# Substitutions in a minibinder against a nuclear transport factor 2 family protein

The target is a nuclear transport factor 2 family protein from Pseudomonadota.

Target sequence: MSSEVSAVEKMLQVYFDGLYEGDTKKLGEAFHPASHLYAAAGDGKATDWPRGEWFKMVEGRPSGKAKGSARADRIVSIDFSGPTTAIAKVECQLPPRYFTDYLTLLKVDGRWQIISKTFHTVTKES

Starting binder sequence: SERELRERMNEVGSGEWREAKRRILREIDEKIRELERNIGENPGYAELMIRKLKKLKREIERHDYSYDVMVDLYEPVLYFH

Predicted starting complex, target first:
């Protein structure tokens, strides 16, 4: 139990670091190759990006680190259904955008990996 | 006020709405041209973004979306988390 929580927390830290740094090698350690990213769109439909398309986006834009953006990462909860399956709720930011992620997790070949990211974005004006 | 203008831009069919729609479509075209000019720097990113922006342009042209909906469709193409 505590070793699985620590393993998930380590992987989530790799996710937070990869995201902030724009580092698709780190993100590739955290995200399974078959993973997808989802959000609700303004037209009432779902957006659906395979990991590979998302990586191209991440590689082509300035990272939060390159922009010196304020960082605030938080693990809200980790809920295990069994030895290979969990969901993590996390928060992170790239001001003026603030994200809540629901990360579904699988343990595959002895490693915890993100198989889906469903997220909500709040944009705050200052 | 800016708040009042934004409210009218969200009124589909208003003059302010038509102008906001034209402006967003021009912004999309300008972004596509920028990506085309710089494609040699990052071809994979540029090809992906051009494809998504062209698809978005067609969606906006075919639908009478409010201003806020058009923005909510456009921003994720640029800033997908």

All structures and outcomes here are computational predictions, untested by experiment.

## E11->R and E59->R

Binder E11, in a loop, and E59, in helix 3, both become arginine; neither glutamate has a lasting target contact. The mutant is a better predicted binder than the starting design and becomes the incumbent, the design on which further substitutions are made.

R59 forms a salt bridge with target D43, which also gains a hydrogen bond from binder Y65 and packing from binder V69. R11 stays out of contact. Charge pairing with this acidic loop residue is the likely benefit, though neither substitution is tested alone.

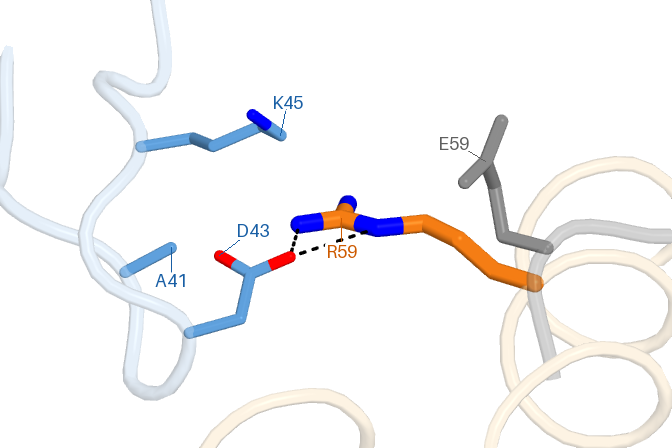
Binder E59->R, with the old side chain gray, the new one orange, and target A41, D43 and K45 blue. Each close-up shows one of several predicted models, with close polar atoms joined by dashes; the text follows the consensus of the predictions, so the two can differ.

## R59->E and F80->L

Binder R59, the partner of target D43, reverts to glutamate. Leucine replaces F80, which extends from the binder's C-terminal tail to target L37, T47, W49, M57 and F119. The result is a far poorer predicted binder that cannot be placed reliably on the target. Lost charge pairing, poorer filling of a largely hydrophobic site, or both could be responsible.

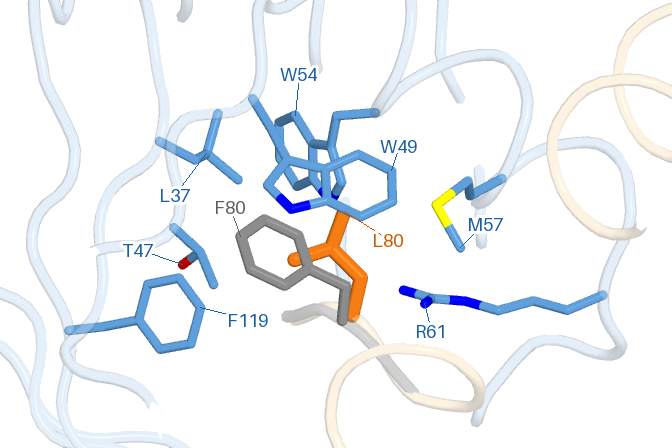
Binder F80->L among target L37, T47, W49, W54, M57, R61 and F119.

## D64->P

Proline replaces binder D64, a loop residue without a persistent target contact. As a predicted binder the mutant is about level with the incumbent, which is retained. P64 also stays off the target, and the loop appears to tolerate its stiffer backbone.

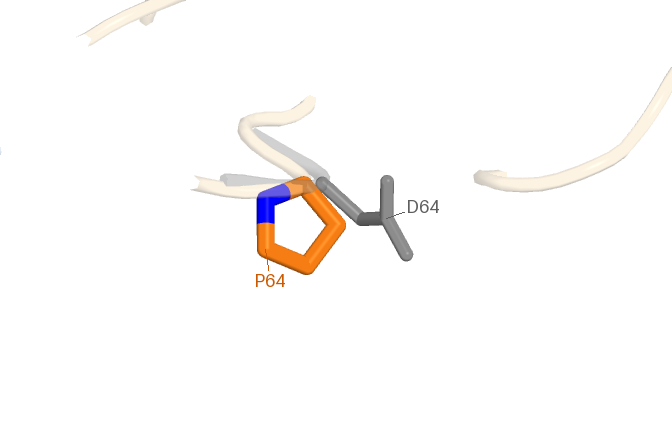
Binder D64->P, with no target residue near enough to draw.

## V77->L and H81->Q

Binder V77, in helix 4, grazes target W49 and M57 and becomes leucine. Glutamine replaces the terminal H81, which lies against target L19, F99, K117 and F119, hydrogen-bonds to Y15, D101 and K117, and has backbone hydrogen bonds with W54 and K117. Together they give a far poorer predicted binder.

Q81 keeps contact with target W54, F99, D101 and K117 but loses Y15, L19, F119 and the hydrogen bonding to K117. L77 adds a backbone hydrogen bond to target R61, while binder R51, K52 and F80 lose interactions with target E53, W49 and L37, respectively. Glutamine probably fills the site less well than a ring, although L77 may share the blame.

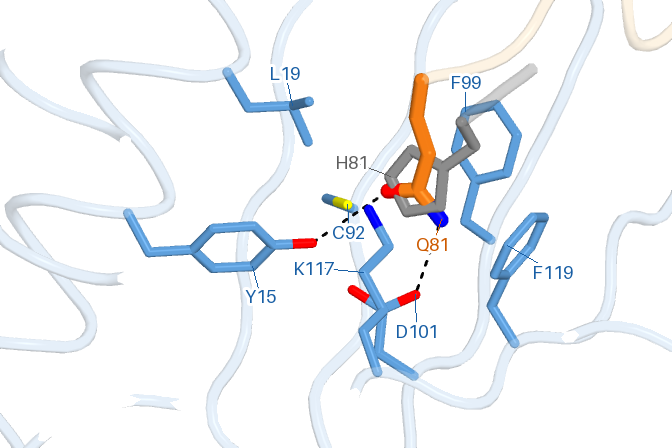
Binder H81->Q among target Y15, L19, F99, D101, K117 and F119.

## Y79->L

In the binder's tail, Y79 rests against target R97. Changing it to leucine yields a much poorer predicted binder. L79 still touches R97, and binder D72 gains a hydrogen bond to the backbone of target G42, so the contacts do not explain the drop. A purely aliphatic side chain may be ill suited to this charged neighbor.

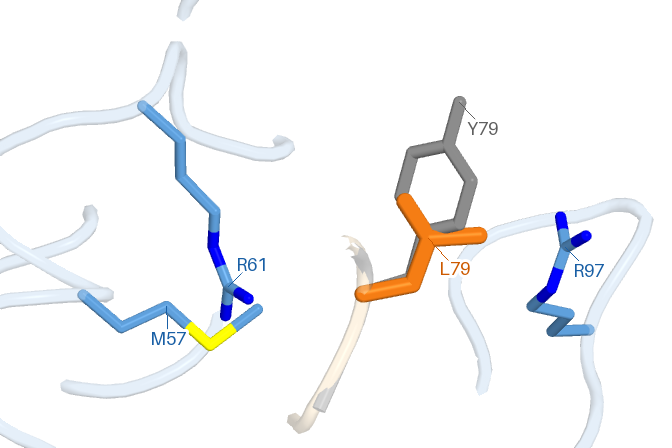
Binder Y79->L beside target M57, R61 and R97.

## L48->A

Binder L48, which leans from helix 3 onto target E53, is shortened to alanine. This mutant is a far poorer predicted binder, with no dependable position on the target. Leucine's bulk probably helps seat helix 3 against the target helix, across a gap that a methyl group cannot span.

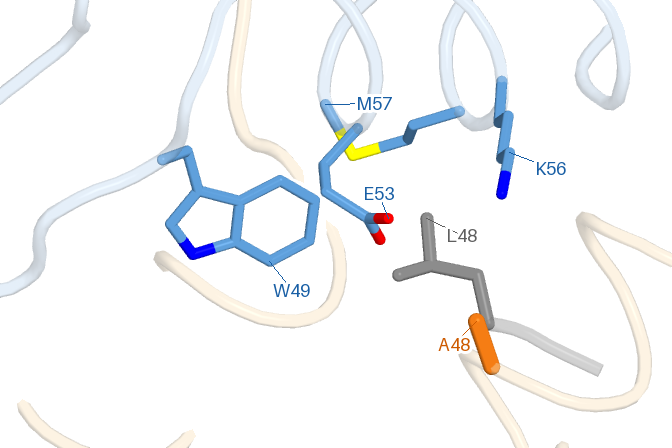
Binder L48->A beside target W49, E53, K56 and M57.

## Y65->W

Tryptophan replaces binder Y65, a loop residue that both touches and hydrogen-bonds to target D43. The substitution makes a much poorer predicted binder, and the arrangement of the complex becomes uncertain. The larger ring lacks tyrosine's hydroxyl and may be unable to point its own donor at the aspartate.

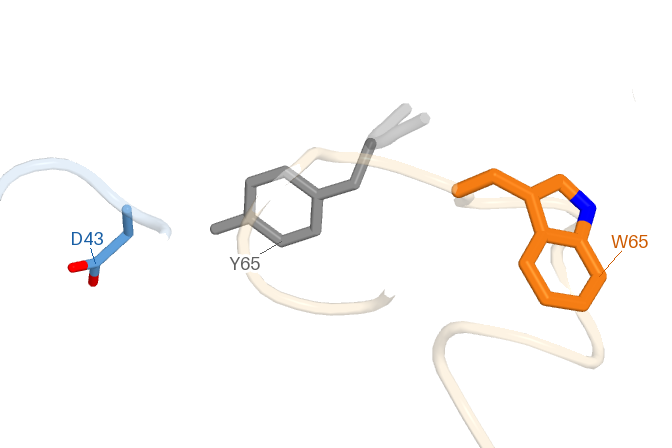
Binder Y65->W beside target D43.

## Y45->D and H81->I

Binder Y45, in helix 3, covers target K56, M57 and G60 and becomes aspartate. Isoleucine replaces H81, whose target partners include L19, F99, D101 and K117. The double mutant is a far poorer predicted binder and has no trustworthy placement. Aspartate offers little packing surface and isoleucine's side chain cannot hydrogen-bond, so either could account for the loss.

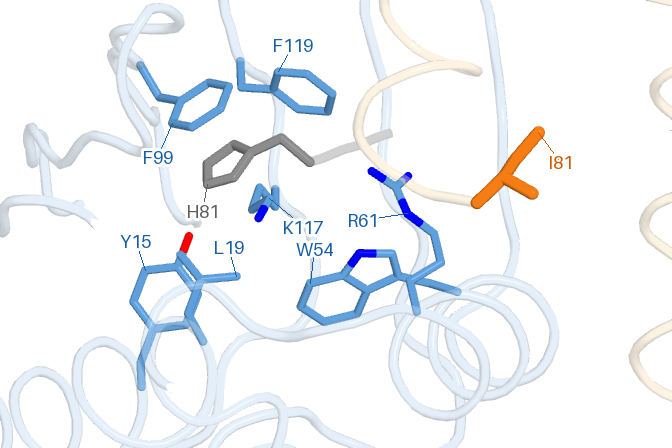
Binder H81->I, overlaid on the earlier design's pose, among target Y15, L19, W54, R61, F99, K117 and F119.

## L73->K and Y79->N

Binder L73, in helix 4 against target D43, becomes lysine, while Y79, against target R97, becomes asparagine. Compared with the incumbent, this is a far poorer predicted binder.

Both new residues keep their packing, K73 adds a salt bridge to D43, and N79 adds a backbone hydrogen bond to R97. However, binder Y65 and V69 lose hold of D43. Lysine may displace the aspartate's existing partners, though this pair does not separate the two effects.

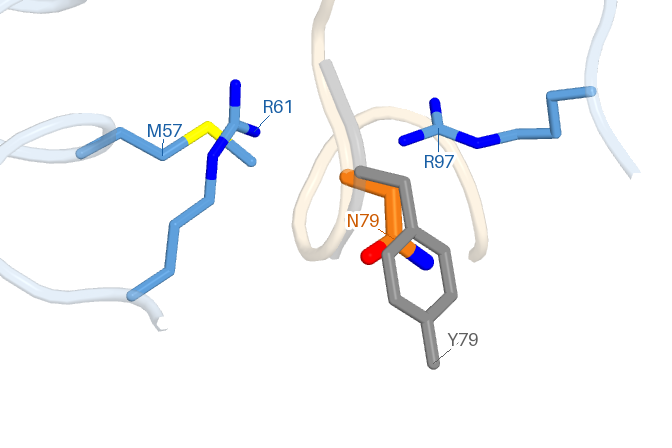
Binder Y79->N beside target M57, R61 and R97.

## K52->E

Binder K52, in helix 3, lies along target W49 and forms a salt bridge with target E53. With glutamate here, the design is a poorer predicted binder. E52 still touches W49, now joined by binder L48, but the salt bridge is gone. Placing like charges together is the probable cost.

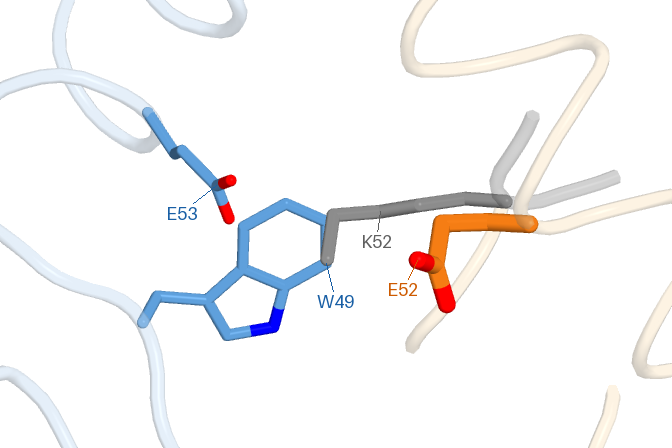
Binder K52->E beside target W49 and E53.

## M49->L

Leucine replaces binder M49, a helix 3 residue touching target M57. The mutant is neither a clearly better nor a clearly poorer predicted binder, so the incumbent stays. L49 preserves the contact and binder L48 gains one with target K56, suggesting that either hydrophobic side chain serves.

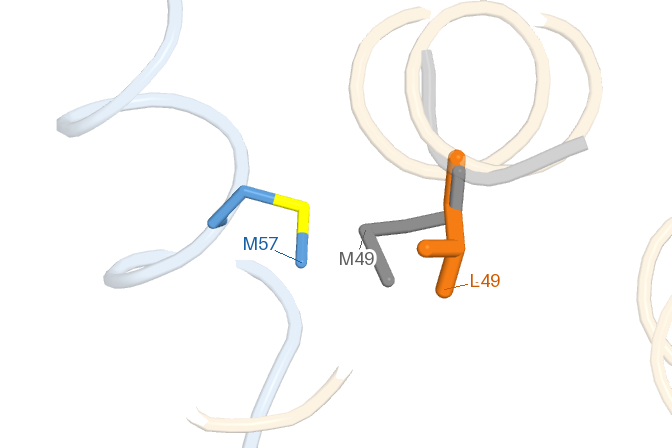
Binder M49->L beside target M57.

## L73->K

Binder L73, resting against target D43, now becomes lysine on its own. The outcome is a far poorer predicted binder whose position on the target is unresolved. Lysine is therefore harmful even without Y79->N. With binder R59 already pairing with D43, another positive charge may disturb the arrangement.

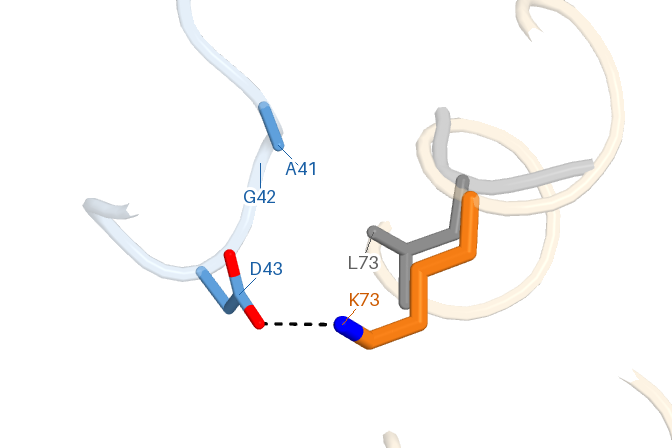
Binder L73->K beside target A41, G42 and D43.

## L73->Y

Tyrosine takes the place of the same binder leucine next to target D43. This too is a far poorer predicted binder, without a reliable docking arrangement. Taken with the lysine result, it suggests that the space beside this target loop suits a compact nonpolar side chain.

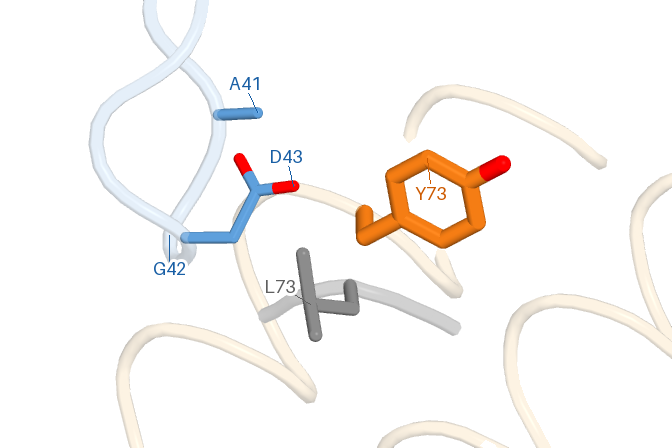
Binder L73->Y beside target A41, G42 and D43.

## Y79->D

Binder Y79, whose contact is with target R97, becomes aspartate. The mutant is a better predicted binder and takes over as the incumbent.

D79 nestles against target R61 and R97, forming salt bridges with both and a backbone hydrogen bond with R97. Binder H81 also gains packing against target D101. A carboxylate complements these arginines as neither tyrosine nor leucine can, which likely explains the gain.

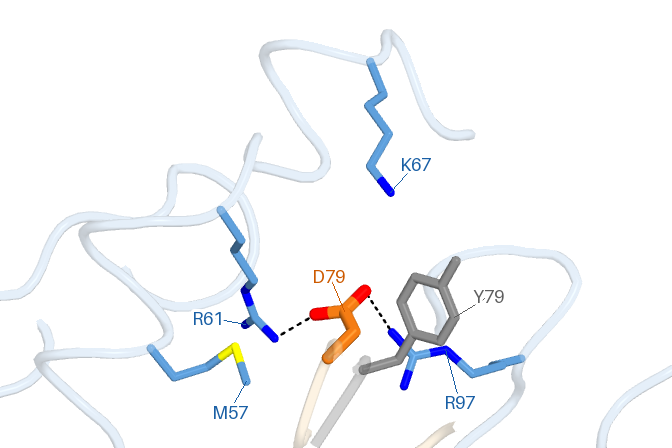
Binder Y79->D beside target M57, R61, K67 and R97.

## R51->Y

Binder R51, in helix 3, forms a salt bridge with target E53. Substituting tyrosine produces a much poorer predicted binder than the new incumbent. Y51 finds no stable target partner, and binder H81 loses its packing against target D101. As at binder position 52, positive charge facing E53 appears important.

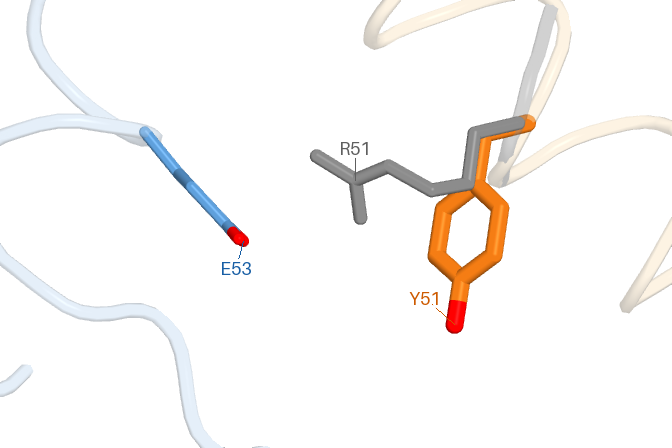
Binder R51->Y beside target E53.

## I39->R and K52->E

Arginine replaces binder I39, which has no sustained target contact from helix 2, and glutamate replaces K52, the partner of target W49 and E53. The pair makes a poorer predicted binder. R39 does not engage the target, and E52 keeps W49 but loses the salt bridge. Extra packing by binder L48 and F80 apparently cannot compensate, consistent with K52->E alone.

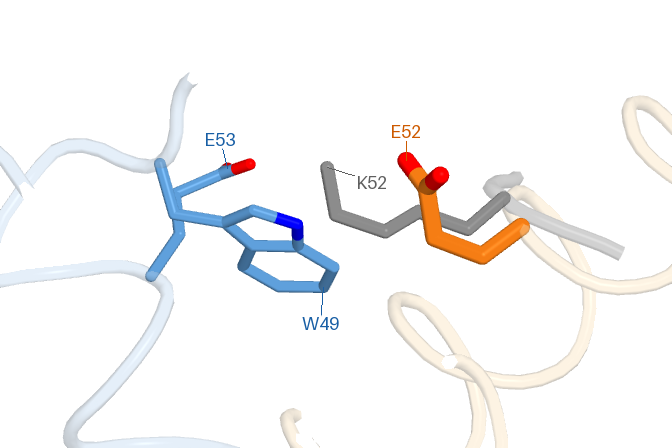
Binder K52->E in the double mutant, beside target W49 and E53.

## P76->Q

Binder P76, in helix 4 and without a consistent target contact, becomes glutamine. This gives a better predicted binder, which is carried forward as the incumbent.

Q76 hydrogen-bonds to the backbone of target A40 and both touches and hydrogen-bonds to target T47. Binder F80 gains contact with target Y38 and A39, though H81 loses its packing against target D101. The benefit probably comes from the amide reaching the target's strands, and removing a helical proline may also help.

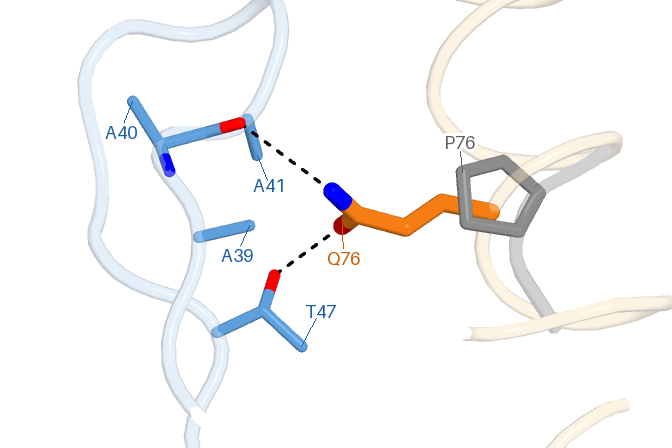
Binder P76->Q beside target A39, A40, A41 and T47.

## H81->W

Tryptophan replaces binder H81, which sits against target L19, F99, K117 and F119 and hydrogen-bonds with W54, D101 and K117. The mutant is a poorer predicted binder and is not kept.

W81 reaches target R61 and L94 and retains L19, F99 and the backbone bond to K117, but gives up W54, D101 and F119. Binder D79 also loses its salt bridge to target R61 and its backbone bond to R97. The larger ring seems to disrupt the tail's polar network.

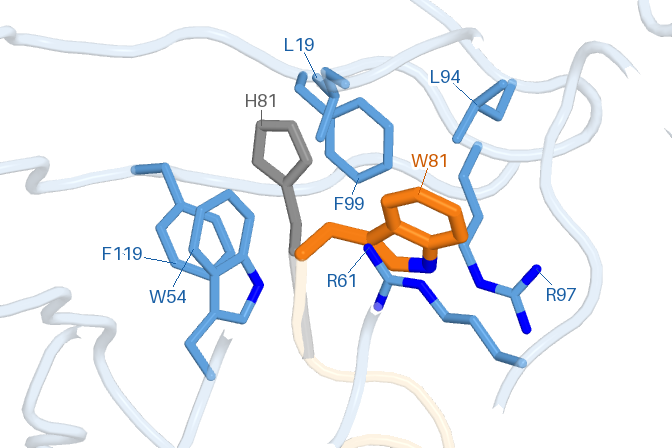
Binder H81->W among target L19, W54, R61, L94, R97, F99 and F119.

## The final design: E11->R, E59->R, P76->Q and Y79->D

The last incumbent is the best overall and a far better predicted binder than the start, with a confidently modelled interface.

Final binder sequence: SERELRERMNRVGSGEWREAKRRILREIDEKIRELERNIGENPGYAELMIRKLKKLKRRIERHDYSYDVMVDLYEQVLDFH

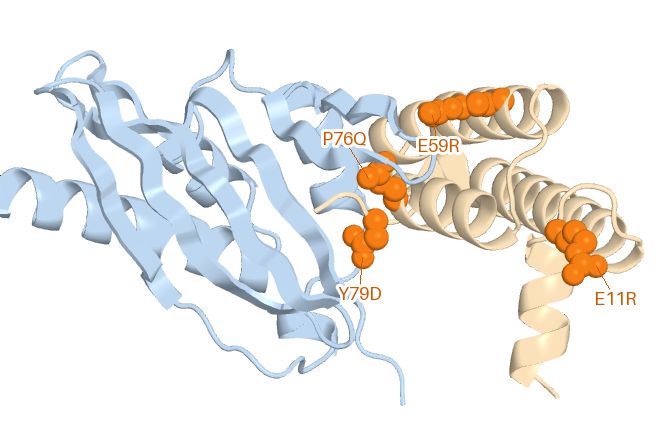
The final complex, with the target pale blue, the binder pale orange, and side chains that differ from the start as orange spheres.

In the binder's tail, the predictions favor aspartate at 79 for target R61 and R97, and histidine at 81 to combine ring packing with hydrogen bonds to target D101 and K117. Binder F80 fills the hydrophobic site around target L37, W49 and F119, although it, like binder Y45, is never changed alone.

Along binder helix 3, they favor leucine's bulk at 48 and positive charges at 51 and 52 facing target E53. Around target D43, the preferred binder set is arginine at 59, tyrosine at 65 and leucine at 73, with glutamine at 76 reaching target A40 and T47.

The predictions argue against shrinking binder position 48, removing the positive charge at 51 or 52, placing leucine at 79, or enlarging 65 or 81 to tryptophan. They also disfavor tyrosine or lysine at 73, even though lysine's charge looks complementary to the nearby target aspartate.